Side-chain replacements in a minibinder against a bacterial TIR domain-containing protein

The target is a bacterial TIR domain-containing protein.

Target sequence: MSYLTFNKLNNMSQSIQKSLNENYQFSTSNTVFLSHRHDDEQEVKQAVGFLAQFGQRTYVDWLDHNMPSQTSSETAQKLKQRINRSNKFVLLATPGSIRSIWIPWELGLADGVKGLNKIAILPLVKNEGTWEEREYYGIYNYIEQSYDGNWYVIKQGESRGIHLANWFES

Starting binder sequence: MSFEEKRWEIFEDFADDLEELAEEVERRRREAGGDEELEAEIEAFMDREMNKIMKKFMKKMEKVREEEERAQ

Backbone model:
């Protein structure tokens, strides 16, 4: 199993954009809430394209939520509602996001409103084997690529997963 | 108290803990003034405290999930 890399994502984005322009399809019932660090804008746009390849409409919160500013109960309630409206929650985990306090905040919010089986981490790494795993992410599912080229959702520490497309439909 | 209310209270405590940590980290970074050794120490501190906060949160959430399953 391997993680998504910047090179894989960039190569896919070029192919995905061409395919979307020619053969766009709605998966009108499936939405993904994509959690991300503000500074990862390019990666977020590319990840949206990646998820669209699996028929997903992606909600991206482009607002810069400044932790540790007093995150109002109002802000948390708005995000709770948006996460609830989405079928799945995906955390785009980059080297920069692993140092963010905001990312754990959003992940904890998602955990509070969805079952663990509806949450997955999508690691984005520079090279295979460069992912710096945080111990506290270990209870969540991870999105990984098998050597056959297919993408899977796998609970960390387990050897078998669910095809990513099937996970989105469950 | 409903299970949803229990989960929300657990989240609110978690969010408070994260806010306190973020304020402390920012204060230490201001005092470090870009010093590389101090920045490394601050990152280690943040990582240790984040682990404690996340483990506490996850433990509380697991208890609520187990209670909810039993109540079905």
């Amino acid at each position: 199993m391997s993680y998504l890399t910047f090179n894989k994502l960039n190569n896919m984005s070029q192919s995905i954009q061409k395919s979307l322009n020619e053969n766009y399809q709605f998966s009108t019932s499936n939405t993904v809430f994509l959690s991300h660090r503000h500074d990862d804008e390019q990666e977020v746009k590319q990840a949206v394209g990646f998820l669209a390849q699996f028929g997903q409409r992606t909600y991206v919160d482009w607002l810069d939520h400044n932790m540790p500013s007093q995150t109002s109960s109002e802000t948390a309630q708005k995000l709770k509602q948006r996460i609830n409206r989405s079928n799945k929650f995906v955390l785009l985990a980059t080297p920069g996001s692993i140092r963010s306090i905001w990312i754990p905040w959003e992940l904890g919010l998602a955990d509070g409103v969805k079952g663990l089986n509806k949450i997955a981490i999508l690691p984005l790494v520079k090279n295979e084997g460069t992912w710096e795993e945080r111990e506290y992410y270990g209870i969540y599912n991870y999105i990984e690529q098998s050597y056959d080229g297919n993408w899977y959702v796998i609970k960390q520490g387990e050897s078998r997963g669910i095809h990513l497309a099937n996970w989105f439909e469950s | 108290m409903s299970f949803e209310e229990k989960r929300w209270e657990i989240f609110e405590d978690f969010a408070d803990d994260l806010e306190e940590l973020a304020e402390e980290v920012e204060r230490r970074r201001r005092e470090a003034g870009g010093d590389e050794e101090l920045e490394a120490e601050i990152e280690a501190f943040m990582d240790r405290e984040m682990n404690k906060i996340m483990k506490k949160f996850m433990k509380k959430m697991e208890k609520v999930r187990e209670e909810e399953e039993r109540a079905q």

All structures and binding outcomes here come from computation, not from experiment.

1. The starting binder is the first baseline. This variant carries F14V and E19N in helix 1, where F14 rests against target P104, W105 and G108, and E19 against target P68. Predicted binding stays about where it was, and the baseline stands. V14 has no stable contact, while N19 hydrogen-bonds to the backbone of target T71. Either the ring at position 14 is dispensable or gains elsewhere offset its loss.

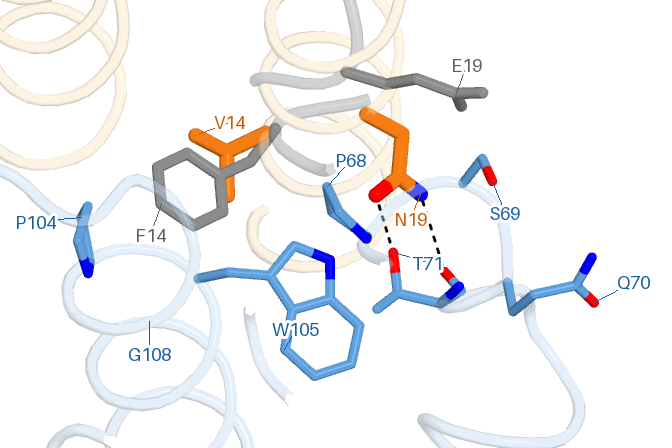
E19N and F14V near target P68, T71, P104 and W105, with old side chains gray, new ones orange and target residues blue. In every panel, a dashed line is a polar contact in that particular model; some don't hold up in repeat predictions, and the text doesn't count them.

2. F11L replaces a helix 1 ring lying on target W105, G108 and L109, and F57R a helix 2 ring touching target G108 and D111. Modelled binding is reduced, so neither is kept. R57 forms a salt bridge with D111 and a hydrogen bond to the G108 backbone, but L11 reaches only L109 and the binder shifts. The new polar contacts apparently cannot repay the lost packing.

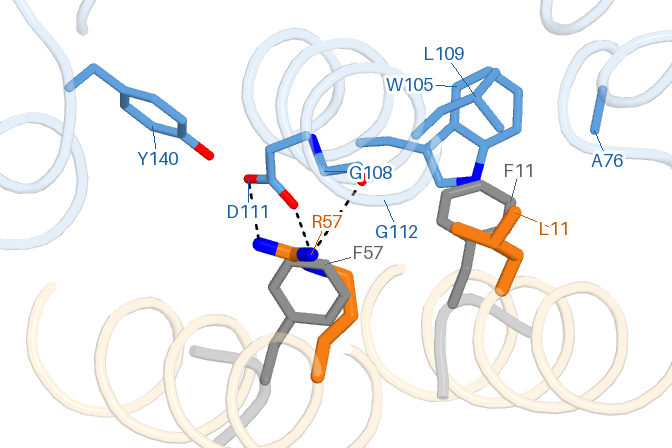
F57R and F11L with target W105, G108, L109 and D111.

3. This variant combines F14H with M50L and N51K in helix 2. F14 contacts target P104, W105 and G108; M50 contacts target I101, P104 and Y136; N51 only grazes Y136. Grafting these onto the baseline improves its predicted grip, and all three are carried forward. H14 hydrogen-bonds to the P104 backbone, L50 retains I101 and P104, and K51 leans on Y136. Histidine may suit this spot by offering a hydrogen-bond donor on a compact ring, though its contribution is not isolated.

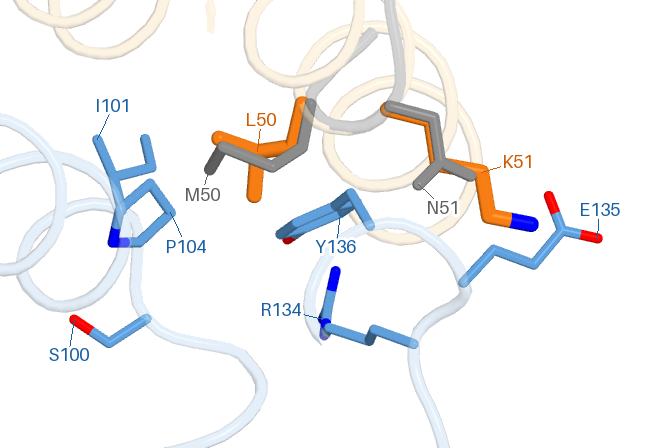
M50L and N51K with target I101, P104 and Y136.

4. Next come W8D and L18Q in helix 1 and D47F in helix 2. W8 covers target A76, K80, L109 and V113; L18 meets target I101, P104 and W105; D47 pairs with target R134. Predicted binding falls sharply, and the variant is dropped. No reliable bound arrangement emerges. A likely cause is making two hydrophobic contact residues polar while also removing a salt bridge.

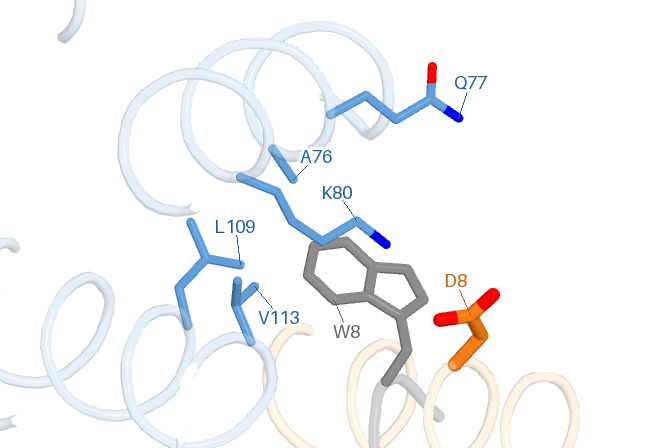
W8D with target A76, K80, L109 and V113.

5. A22L enlarges a helix 1 residue touching target M67, and F57K replaces the ring on target G108 and D111. Computed binding is reduced, leaving the baseline in place. L22 adds a contact with target I101. K57 forms a salt bridge with D111, while binder R65 loses its own, so a positive charge at 57 may merely compete for an existing partner.

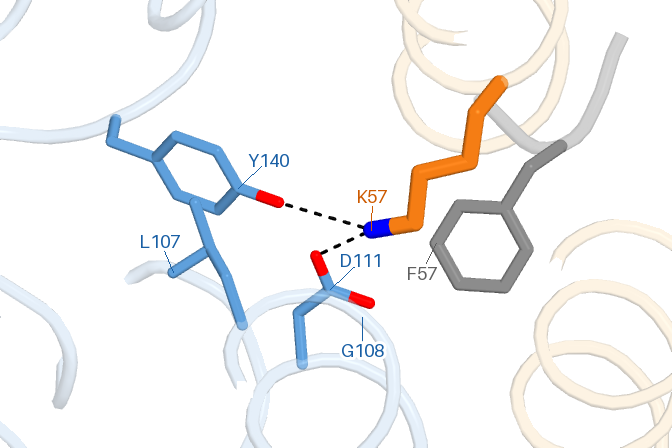
F57K with target G108 and D111.

6. L50I alters the branching of a side chain against target I101 and P104, and F57E substitutes an acid for the ring on target G108 and D111. The pair tightens the modelled grip and enters the baseline. I50 keeps both contacts and adds target Y136, suggesting a better fit to this hydrophobic patch. E57 sits near the similarly charged D111, which does not explain a gain.

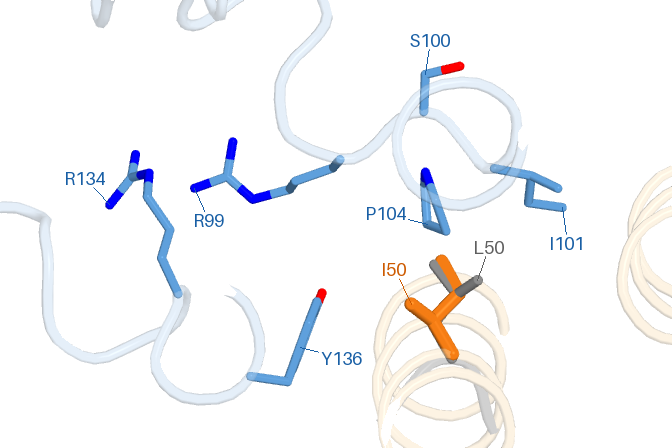
L50I with target I101, P104 and Y136.

7. This variant has R7Y and L21M in helix 1 and R65M in helix 2. R7 touches target G112, L21 touches target I101, and R65 now only skims target D111, L116 and I139. Predicted binding drops steeply, and none is retained. The binder cannot be placed with confidence, and the modest original contacts do not reveal which replacement is responsible.

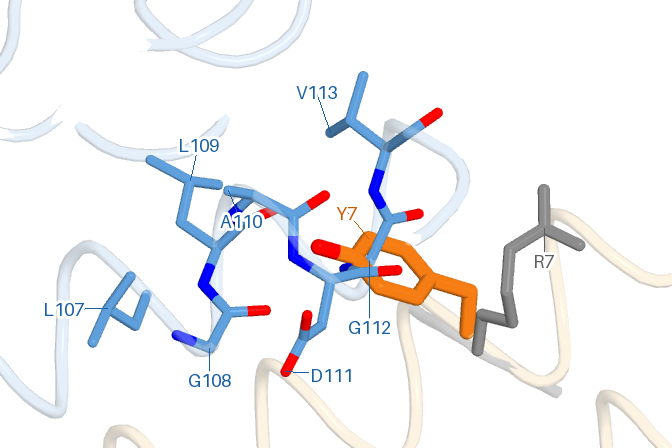
R7Y, with the variant laid onto the earlier design's pose, near target D111, G112 and V113.

8. F11M and L18I change neighbors along one face of helix 1. F11 now spans target A76, W105, G108 and L109, and L18 meets target I101, P104 and W105. Modelled binding is greatly reduced, so the baseline holds. I18 keeps its partners and adds target W102, whereas M11 keeps only L109 and turns toward target G112 and V113. Losing the ring against W105 and G108 seems the likelier cause.

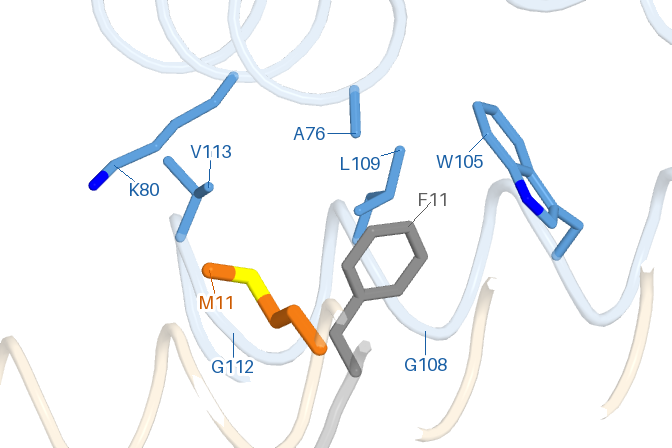
F11M with target W105, G108, L109, G112 and V113.

9. W8V is joined by M54I and R65Q in helix 2. W8 lies on target A76, K80 and L109, and M54 on target P104, Y136 and Y137, while R65 brushes target D111, L116 and I139. Together they greatly loosen the predicted grip and are set aside. No dependable complex is obtained. Short, branched side chains may lack the reach of tryptophan and methionine.

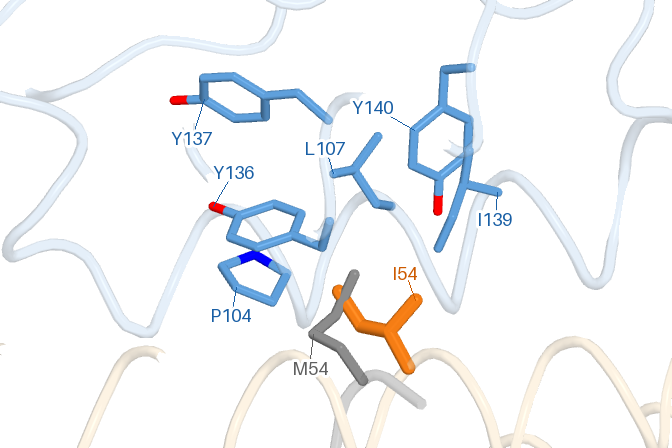
M54I with target P104, Y136 and Y137.

10. Here F11L is paired with K51M. F11 contacts target A76, W105, G108 and L109, and K51 contacts target Y136. Computed binding goes far down, and the baseline is unchanged. M51 touches target E135, Y136 and I139, but L11 holds only L109 and the binder moves. The resemblance to variant 2 suggests that leucine cannot cover the surface phenylalanine does.

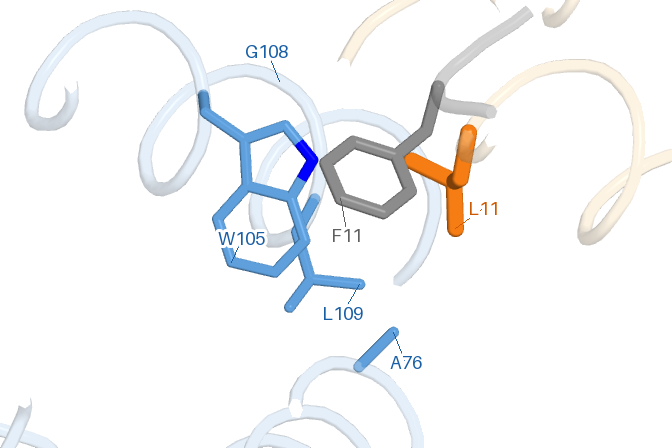
F11L with target A76, W105, G108 and L109.

11. F11R accompanies M61L and R65K in helix 2. F11 occupies the patch around target W105 and L109, M61 rests on target D111, and R65 lightly touches that same residue. Predicted binding is much reduced, and the variant is discarded. Its position on the target is uncertain, but placing a charge on the nonpolar patch beneath residue 11 is plausibly costly.

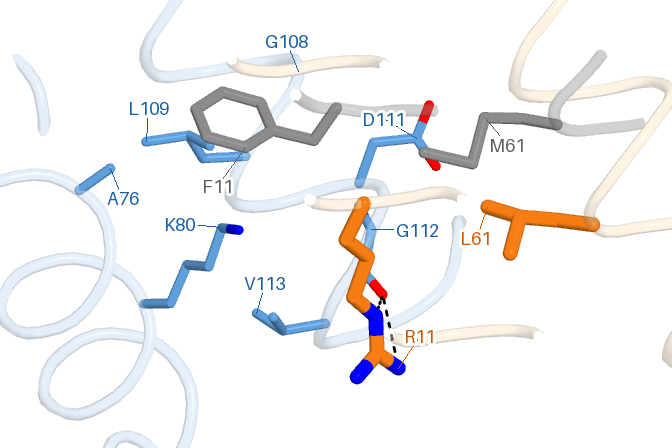
F11R and M61L with target G108, L109 and D111.

12. L21Q changes the residue against target I101, and M54L the one against target P104, Y136 and Y137. Grafting them onto the baseline loosens its modelled grip severely, so neither stays. Q21 scarcely reaches I101, and L54 loses Y137. Both thin the hydrophobic packing, although such small contact changes only partly account for so large an effect.

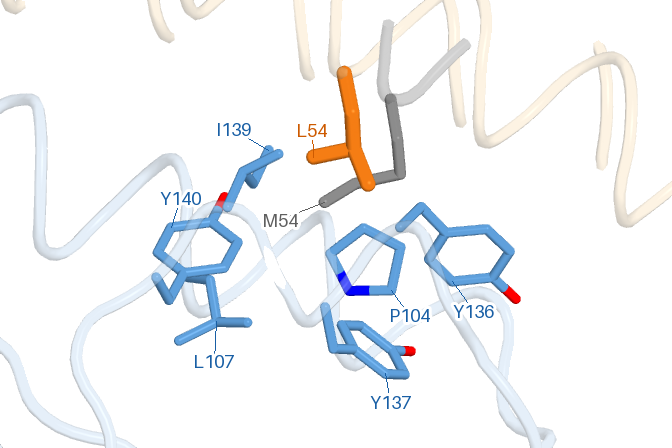
M54L with target P104, Y136 and Y137.

13. E43D and M46E lie in helix 2, where E43 grazes target R99 and M46 contacts target I101. Predicted binding stays roughly put, as does the baseline. D43 settles against R99, and E46 makes only glancing contact with R99 and I101. This end of the interface appears tolerant.

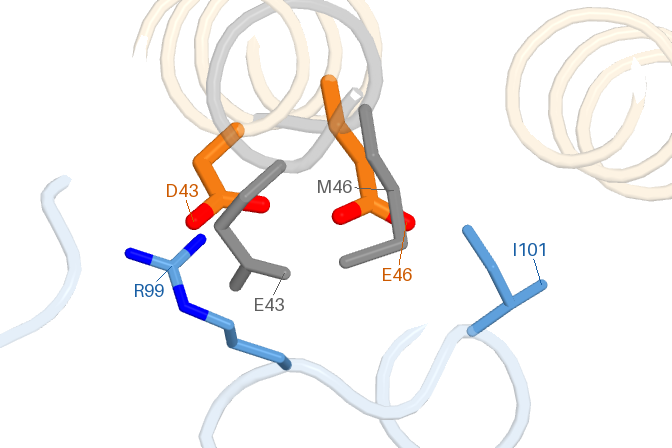
M46E and E43D with target R99 and I101.

14. This variant carries H14L, M54F and, farther along helix 2, M58S. H14 hydrogen-bonds to target P104; M54 contacts target P104, Y136 and Y137; M58 contacts target Y136 and I139. Computed binding is sharply reduced, and none is adopted. L14 touches target G108 without the hydrogen bond, F54 keeps only P104, and S58 hardly reaches I139. Binder K51 also leaves Y136, so uncovering that tyrosine probably contributes.

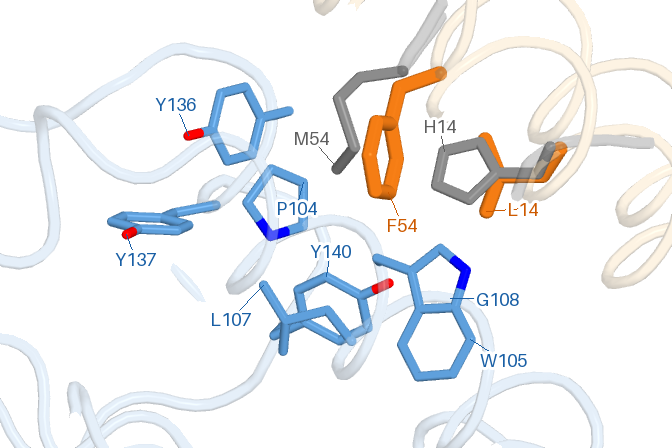
M54F and H14L with target P104, G108, Y136 and Y137.

15. R7E, F11Y and K51G come together. R7 touches target G112, F11 the patch around target W105 and L109, and K51 target Y136. The predicted grip becomes far looser, and the baseline remains. E7 forms a salt bridge with target K80, and Y11 keeps L109 and makes a backbone hydrogen bond with W105. However, G51 has little contact, the binder shifts, and its W8 loses K80 and L109. New polar bonds again seem a poor exchange for packing.

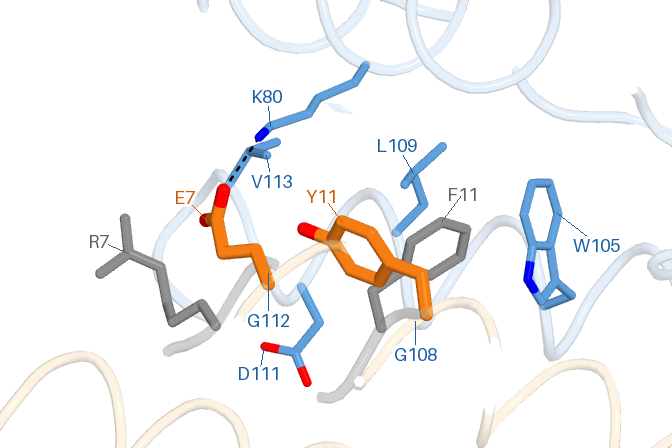
F11Y and R7E with target K80, W105, L109 and G112.

16. E4Y replaces a helix 1 acid paired with target K80, and I50W enlarges the residue against target I101, P104 and Y136. Modelled binding falls steeply, and both are left behind. No trustworthy placement results. Tryptophan may be too bulky for a site that accepts methionine, leucine and isoleucine, and removing the salt bridge may add to the cost.

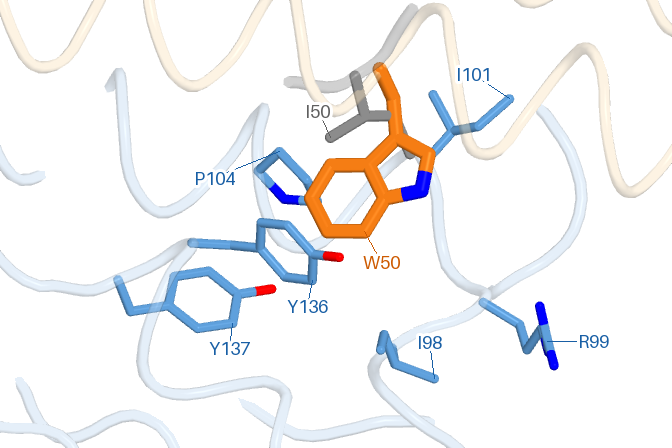
I50W with target I101, P104 and Y136.

17. R7K changes the residue on target G112, and M58Q the one on target Y136 and I139. Predicted binding is improved, and both join the baseline. K7 still touches G112. Q58 preserves methionine's contacts and adds hydrogen bonds to the Y136 backbone and to target Y140. Glutamine's similar length and polar tip offer the likelier explanation, although the replacements are not tested separately.

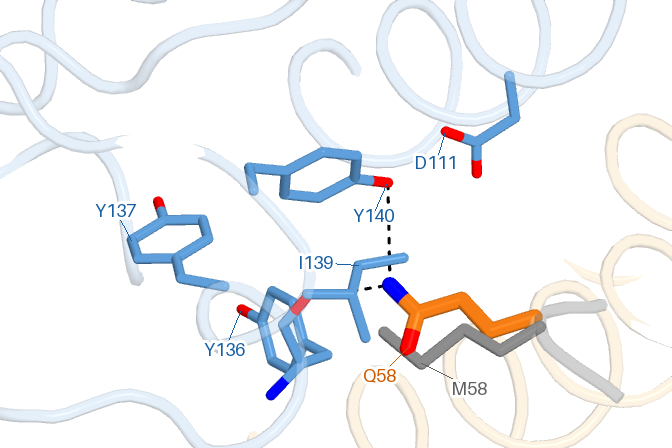
M58Q with target Y136, I139 and Y140.

Variant 17 is the best design overall and is predicted to bind far better than the start, with a confidently modelled interface. It carries R7K, F14H, M50I, N51K, F57E and M58Q.

Final binder sequence: MSFEEKKWEIFEDHADDLEELAEEVERRRREAGGDEELEAEIEAFMDREIKKIMKKEQKKMEKVREEEERAQ

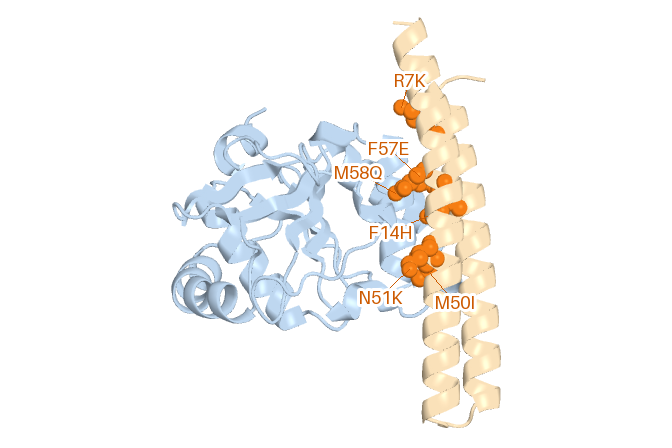
The final complex, with the target pale blue, the binder pale orange and side chains that differ from the start as orange spheres.

Because every variant combines replacements, preferences at single positions remain inferences. On binder helix 1, the predictions favor tryptophan at 8 against target A76, K80 and L109, and phenylalanine at 11 over target W105, G108 and L109, where glycine leaves room for a flat ring. They also favor leucines at 18 and 21 beside target I101. On helix 2, a medium-sized hydrophobic residue at 50 and a flexible methionine at 54 cover target P104 and Y136.

Around this core, the predictions favor polar groups that reach the target backbone, with histidine at 14 and glutamine at 58. Binder E4, D47 and R65 retain salt bridges to target K80, R134 and D111, respectively, while binder positions 43 and 46 appear to allow some freedom. The predictions argue against replacing binder W8, F11 or M54, putting a bulky ring at 50 or a positive charge at 57, and gaining polar contacts at the expense of the hydrophobic core.